A binder for this site on a gammaproteobacterial gamma-glutamylcyclotransferase AIG2-like domain-containing protein had to meet several kinds of chemistry at once. Strands, loops and part of a helix brought together aromatic rings, charged side chains and backbone polar groups, and covering such a surface risks taking water from polar atoms without supplying new partners. All structures and binding outcomes described here were computational predictions, and none was measured experimentally.

The target sequence was: MTQSRPRHYFAYGSNLHPLRLGRRTPSCRLLGVAELAGYHLRFHKRSDADGSAKCNILPTDELRHTVMGAVYQLDAQDRPVLDRIEGLGPGGYERRTAEVVLAGQRTPVFFYAALETHIDAWLTPFTWYRDLVWYGAAWHGFPASYVERIRRVAARADPDPARSAEQQALFQAMQVWRPEHGYV

The starting design, a 71-residue helical minibinder, was: SKEEAEKLAEFLKKEFKELIEESRKTGKIDEKEYERYKELFFEYKQTGGQDPELFELAQELNKLYKKLKAQ

Here is the predicted structure of the unmutated complex.
Amino acid sequence: MTQSRPRHYFAYGSNLHPLRLGRRTPSCRLLGVAELAGYHLRFHKRSDADGSAKCNILPTDELRHTVMGAVYQLDAQDRPVLDRIEGLGPGGYERRTAEVVLAGQRTPVFFYAALETHIDAWLTPFTWYRDLVWYGAAWHGFPASYVERIRRVAARADPDPARSAEQQALFQAMQVWRPEHGYV
Amino acid sequence: SKEEAEKLAEFLKKEFKELIEESRKTGKIDEKEYERYKELFFEYKQTGGQDPELFELAQELNKLYKKLKAQ
């Protein structure tokens, strides 16, 4: 019963900023930042809902390649909610586990990685999606060169004006958001 | 000119996929070449084209574009 289901979520994409993740899984609490060695951040996971590219964490053969992420604790009841939102399986992600170093401690985490069937190198992220990832990374204080690489990713305008407006409003809310307890 | 270079870059972004897909379908490139060109163009997009390696890649893509269009 002491299982191997980590409670700690490693967010590396649009769920980096606490405001967005908190609206989706209200139990989340930010524990800090960490990195996974042996992976590249890529914008190539196909969204069947809108045809754009979303983030993926792609394994590489080189440990010097890293992806930075935010580690969140979730209550057990929110893990299935997050799985559903991410479209585990049919939506093209699978859950993986790894260990990260968080505040000097080896910490098991889970994260979502794209199924190969949902990797499409031709797709381009929407500008609002890239900007959520970019600002989330900046907000957590990731290295400037890492943040700049995200900012430079080619992106395209979302043809749905209502969705664009909604995401722009979220982006603006993030810029003034403050944690309730000052931990963050 | 700078303006002409910018128009070429936008043209490649909009039409490169279709050109490569048609070239694959008609046998002008094989599956290995197709996957290589797709990956190179993907890397160009992921880094925004400011890496010196990607400048050479853009030149290679432009040459490929001209070669395939001429046929």

At the outset, the binder's first two helices gathered around target Trp122. The second also lay against target Arg42, Phe43 and His44, and its Lys45 hydrogen-bonded to the target backbone from Ala121 to Leu123. Each variant was made from, and compared with, the best design so far, called the incumbent. Edited positions always belong to the binder.

The first variant combined tyrosine 34 to phenylalanine, phenylalanine 42 to aspartate and glutamine 46 to methionine, and was predicted to engage the target far more strongly than the starting design. Asp42 replaced packing on target Arg42 with a salt bridge and hydrogen-bonded to target His44. Met46 exchanged a hydrogen bond to the backbone of target Phe43 for packing against target Arg42, Phe43, Arg149 and Val153. Phe34 stayed against target Trp122 without the former hydrogen bond, while binder Lys17, Ile20 and Glu21 lost touch with that residue. No edit could be credited alone, and all three were carried forward.

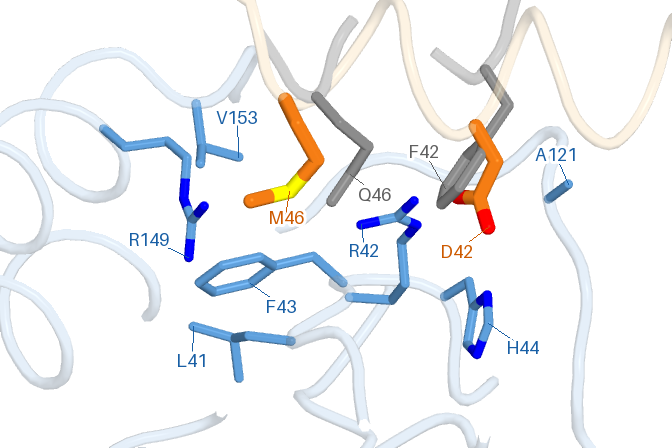
Phenylalanine 42 to aspartate and glutamine 46 to methionine are shown near target Arg42, Phe43, His44 and Val153, with old side chains gray, new ones orange and target residues blue. Throughout, dashed lines are the polar contacts of just the one model drawn; the description keeps to bonds found in a majority of the models.

As long as glutamate 43 to glutamine was included, the binder was expected to fall far short of the incumbent. Both side chains only grazed target Arg42, so direct contacts explained little. Elsewhere, binder Glu39 gained a salt bridge to that arginine, but packing on target Trp122, Thr124 and Ala154 was partly lost. The glutamate stayed.

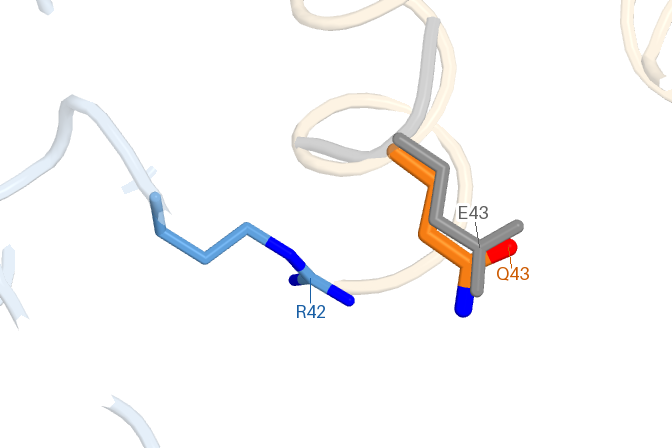
Glutamate 43 to glutamine is shown beside target Arg42.

For aspartate 42 to tyrosine, the predicted binding outlook was strongly negative. The edit removed the carboxylate that paired with target Arg42 and His44, and no reliable complex emerged to show what the ring did instead. The aspartate was retained.

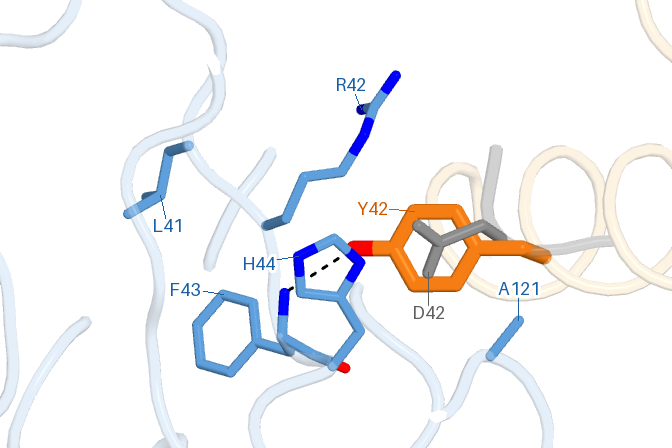
Aspartate 42 to tyrosine is shown with target Arg42, Phe43, His44 and Ala121.

Carrying glutamine 50 to methionine, the design was predicted to be a stronger binder than the incumbent, which it replaced. This loop position packed on target Ala154 both before and after. A nonpolar chain plausibly suited the alanine's methyl group better than an amide did.

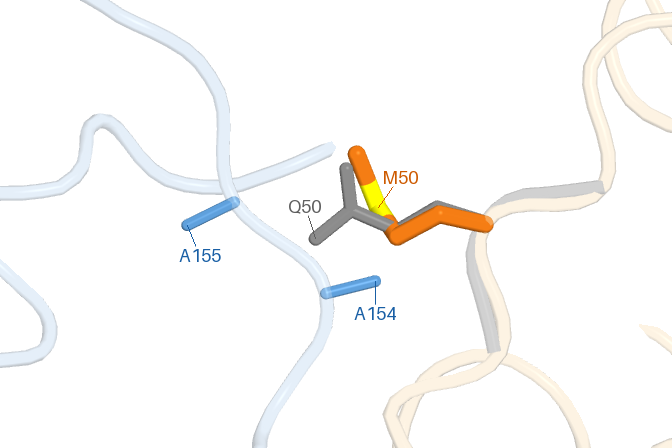
Glutamine 50 to methionine is shown near target Ala154 and Ala155.

As far as predicted binding went, aspartate 42 to tyrosine together with asparagine 62 to lysine was beneficial. Tyr42 gave up the salt bridge and the His44 contact, but hydrogen-bonded to target Arg42 and the backbone of target Phe43, packing on both and on Ala121. Binder Glu39 now formed a salt bridge with the arginine. On the third helix, position 62 traded a hydrogen bond to target Trp122 for a salt bridge with target Asp120, while still packing on the indole. The same tyrosine had fared badly earlier, so its value apparently depended on Lys62, Met50 or both. This variant became the incumbent.

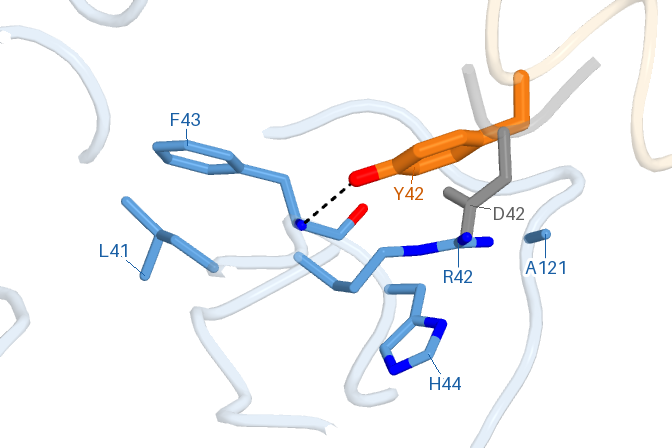
Aspartate 42 to tyrosine is shown among target Arg42, Phe43, His44 and Ala121.

The binder was next altered by phenylalanine 34 to isoleucine, glutamate 39 to arginine and phenylalanine 41 to aspartate, and its predicted grip was greatly loosened. No dependable pose was found, and the edits were dropped. They had removed two rings from target Trp122 and put a positive charge where Glu39 had paired with target Arg42, any of which might have been costly.

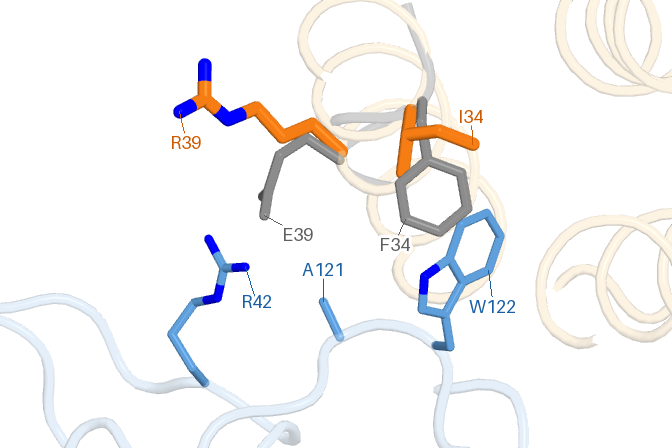
Glutamate 39 to arginine and phenylalanine 34 to isoleucine are overlaid on the earlier design's pose, near target Arg42, Ala121 and Trp122.

The lysine 38 to arginine variant was predicted to engage the target about as strongly as the incumbent. Either residue packed on target Ala121 and Trp122, suggesting that a long aliphatic stem served here with either cationic tip. Binder Leu61 lost contact with the tryptophan, and the lysine was kept.

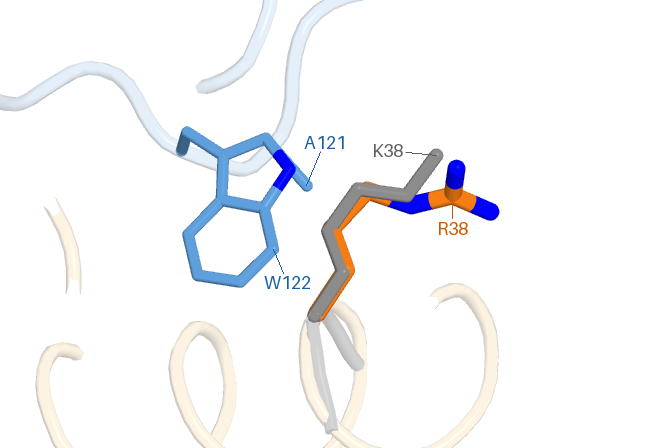
Lysine 38 to arginine is shown against target Ala121 and Trp122.

With alanine 58 to tyrosine and lysine 62 to tryptophan included, the binder was expected to underperform the incumbent badly. Both original residues had touched target Trp122, and the lysine had also paired with target Asp120. Two large rings may have crowded the indole, besides removing that charge pair, but the pose was too uncertain to confirm this. Neither edit was adopted.

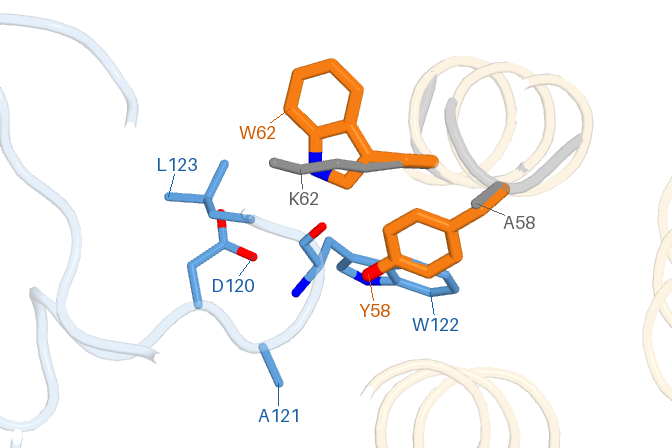
Lysine 62 to tryptophan and alanine 58 to tyrosine are laid onto the earlier design's pose, beside target Asp120 and Trp122.

The computed outlook for glutamate 18 to alanine with phenylalanine 34 to tyrosine was strongly negative, and the pair was discarded. The variant could not be placed on the target with confidence. Glu18 had made no consistent target contact, whereas Phe34 had packed on target Trp122, which made position 34 the likelier cause.

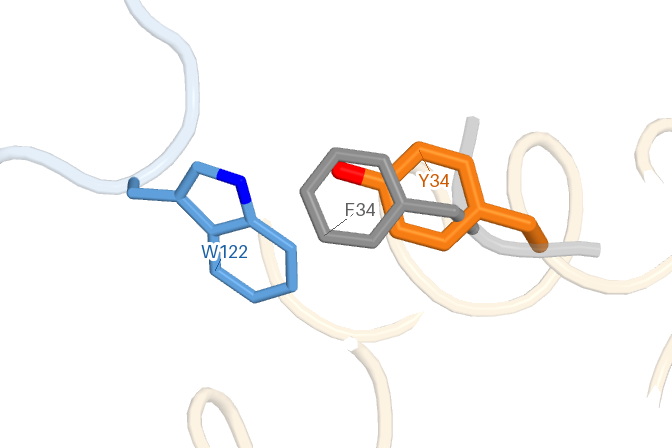
Phenylalanine 34 to tyrosine is shown beside target Trp122.

Carrying phenylalanine 34 to tyrosine alone, the design was probably a much weaker binder than the incumbent, again without a credible pose. One added hydroxyl was therefore enough. Tyrosine had hydrogen-bonded to target Trp122 in the starting design, but in this background a wholly nonpolar ring seemed to suit the indole better, and it remained.

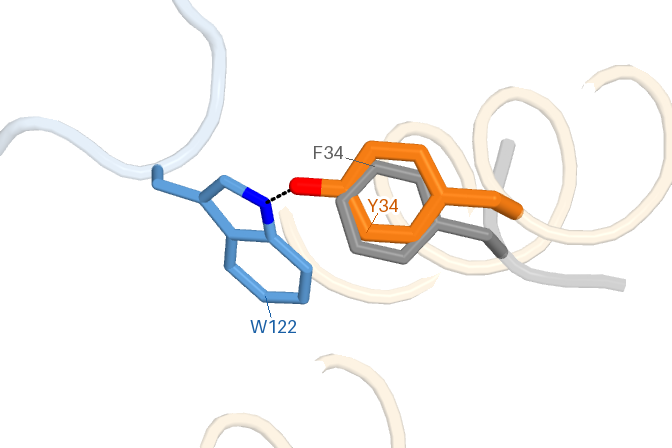
Phenylalanine 34 to tyrosine is drawn with target Trp122.

For predicted binding, the combination of phenylalanine 16 to tyrosine, leucine 61 to threonine and lysine 62 to valine was detrimental. Tyr16 and Val62 still packed on target Trp122, but the shorter Thr61 no longer reached it steadily, and valine could not maintain the salt bridge with target Asp120. Either loss might have contributed, and the incumbent stood.

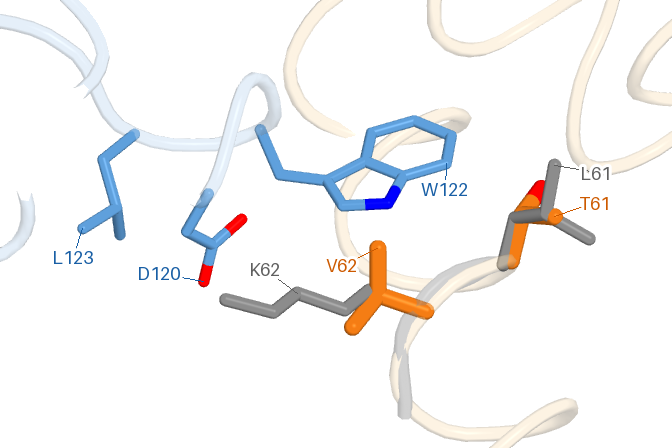
Lysine 62 to valine and leucine 61 to threonine are shown near target Asp120, Trp122 and Leu123.

Glutamate 33 to alanine, phenylalanine 34 to tyrosine and tyrosine 42 to phenylalanine together loosened the modelled grip considerably, and were set aside. Position 33 had no lasting target contact in either form. Tyr34 did hydrogen-bond to target Trp122, to no evident advantage. Phe42 packed on target Arg42, His44 and Ala121 but lacked the tyrosine's hydrogen bonds, and the salt bridge from binder Glu39 also disappeared.

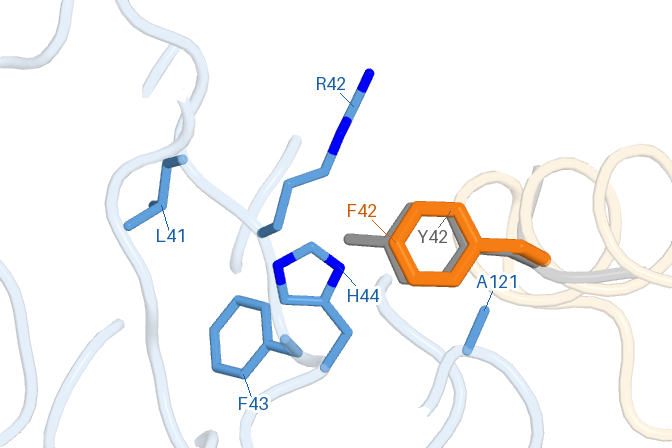
Tyrosine 42 to phenylalanine is shown with target Arg42, Phe43, His44 and Ala121.

The variant with only tyrosine 42 to phenylalanine was predicted to engage the target far less strongly than the incumbent, and yielded no trustworthy pose. Since these side chains differ by just a hydroxyl, the hydrogen bonds to target Arg42 and the Phe43 backbone appeared important to seating the ring. The tyrosine was kept.

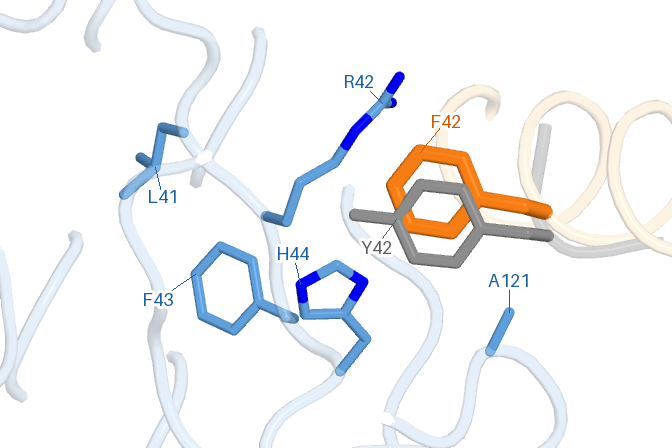
Tyrosine 42 to phenylalanine is drawn beside the target segment from Leu41 to His44, and Ala121.

As long as phenylalanine 16 to valine, lysine 45 to arginine and methionine 46 to tyrosine were present, the binder was expected to trail the incumbent by a wide margin. Phe16 had packed on target Trp122, and Met46 on target Phe43 and Val153. Lys45 had bonded to the target backbone at Ala121, Trp122 and Leu123, an arrangement that may fit a compact ammonium group better than a flat guanidinium. Without a reliable pose the effects could not be separated, and none of the edits was kept.

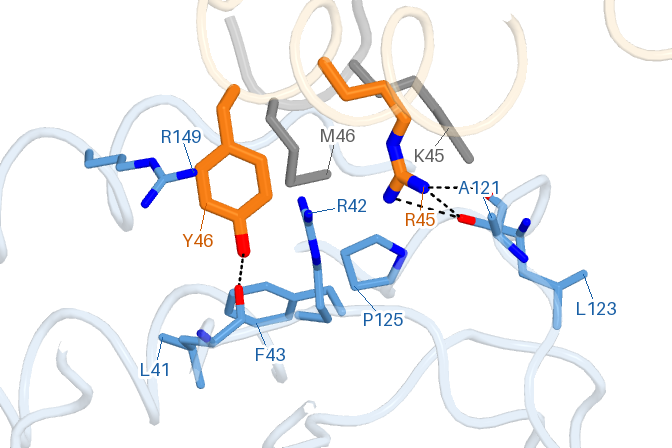
Lysine 45 to arginine and methionine 46 to tyrosine are shown near target Phe43, Ala121, Leu123 and Arg149.

For tyrosine 42 to methionine, the predicted outlook was markedly negative, leaving the incumbent in place. Methionine packed on target Arg42 and Phe43 but lost the hydrogen bonds and the contact with target Ala121, while binder Leu61 slipped off target Trp122. As with phenylalanine, nonpolar packing alone seemed insufficient here.

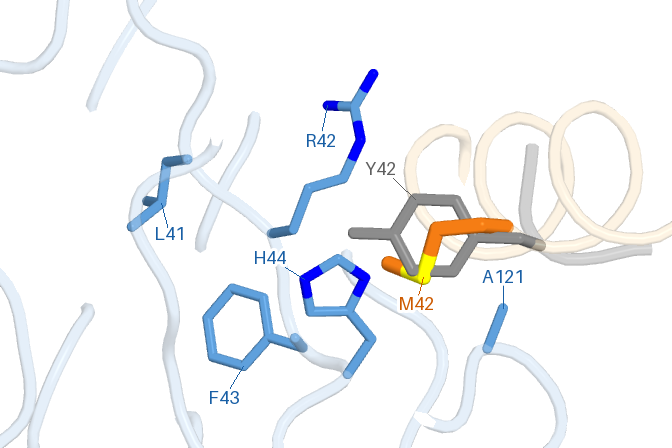
Tyrosine 42 to methionine is shown against target Arg42, Phe43 and Ala121.

Carrying phenylalanine 16 to tyrosine and phenylalanine 34 to valine, the design was probably a weaker binder than the incumbent. Val34 still packed on target Trp122, though with a smaller side chain, and Tyr16 only brushed it. Thinner coverage of the indole was a plausible cause, and both phenylalanines stayed.

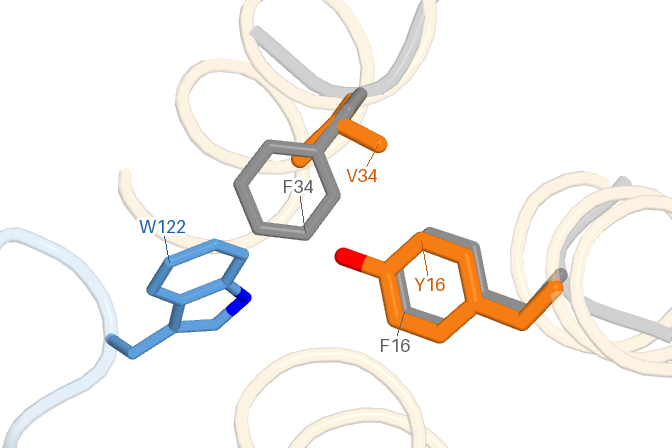
Phenylalanine 34 to valine and phenylalanine 16 to tyrosine are shown around target Trp122.

As far as computed binding was concerned, glycine 49 to alanine with leucine 61 to glutamine was highly detrimental, and was not pursued. Position 49 remained at the fringe of target Ala154, and Gln61 still packed on target Trp122. Binder Met50 gained contact with target Ala155, while Met46 lost target Phe43. These modest shifts did not account for so large a drop, although a stiffer loop or an amide beside the indole might have contributed.

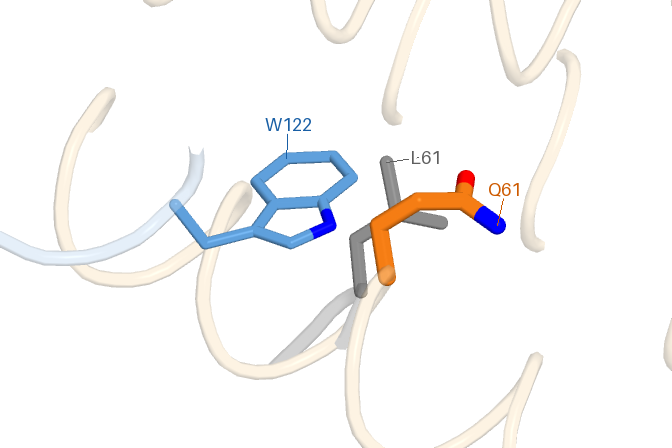
Leucine 61 to glutamine is shown beside target Trp122.

The binder was then altered by lysine 38 to glutamine, phenylalanine 41 to valine and alanine 58 to leucine, which sharply loosened its predicted grip. All three original residues had packed on target Trp122, and the lysine also on target Ala121. Shrinking one wall of this enclosure while enlarging another may have spoiled the fit, but no convincing pose was obtained. The edits were not retained.

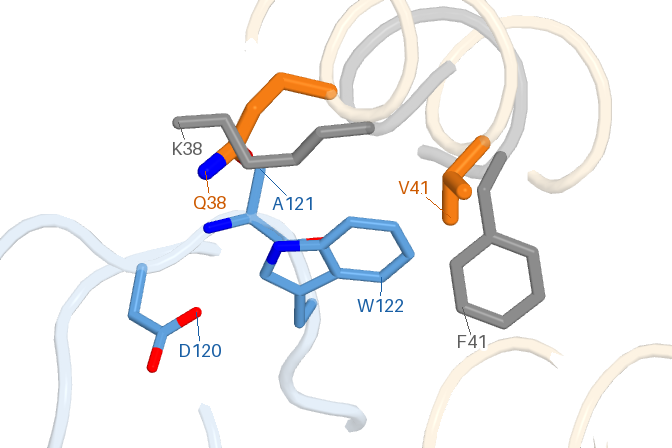
Lysine 38 to glutamine and phenylalanine 41 to valine are superimposed on the earlier design's pose, near target Asp120, Ala121 and Trp122.

The best design overall was thus the fifth variant, which differed from the start by Phe34, Tyr42, Met46, Met50 and Lys62. Its interface was modelled with confidence, and it was predicted to bind far better than the starting design.

Its sequence was: SKEEAEKLAEFLKKEFKELIEESRKTGKIDEKEFERYKELFYEYKMTGGMDPELFELAQELKKLYKKLKAQ

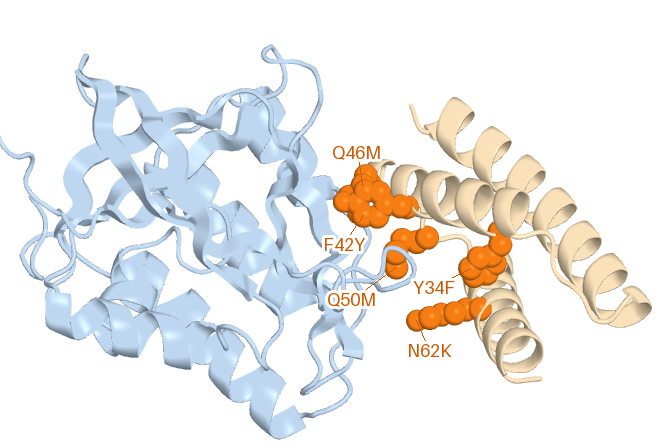
The whole final complex is shown with the target pale blue, the binder pale orange and the side chains that differ from the start as orange spheres.

The predictions favored, above all, a largely nonpolar enclosure for target Trp122, built from binder phenylalanines at 16, 34 and 41, alanine at 58, leucine at 61 and the stem of lysine or arginine at 38. Around it they favored specific polar partners: Lys62 for target Asp120, Lys45 for the target backbone from Ala121 to Leu123, and Glu39 for target Arg42. Position 42 was best served by a tyrosine that both packed and hydrogen-bonded at target Arg42 and Phe43, though only once Met50 and Lys62 were present. Methionines at 46 and 50 covered target Phe43, Val153 and Ala154, while binder Gly48 paired backbone to backbone with target Arg152.

Several of these preferences rested on combined edits and were correspondingly tentative. Single edits argued most clearly against adding a hydroxyl at 34, replacing Tyr42 with a purely nonpolar side chain, or neutralizing Glu43. More broadly, the predictions disfavored shrinking, enlarging or adding polarity to the nonpolar side chains around target Trp122.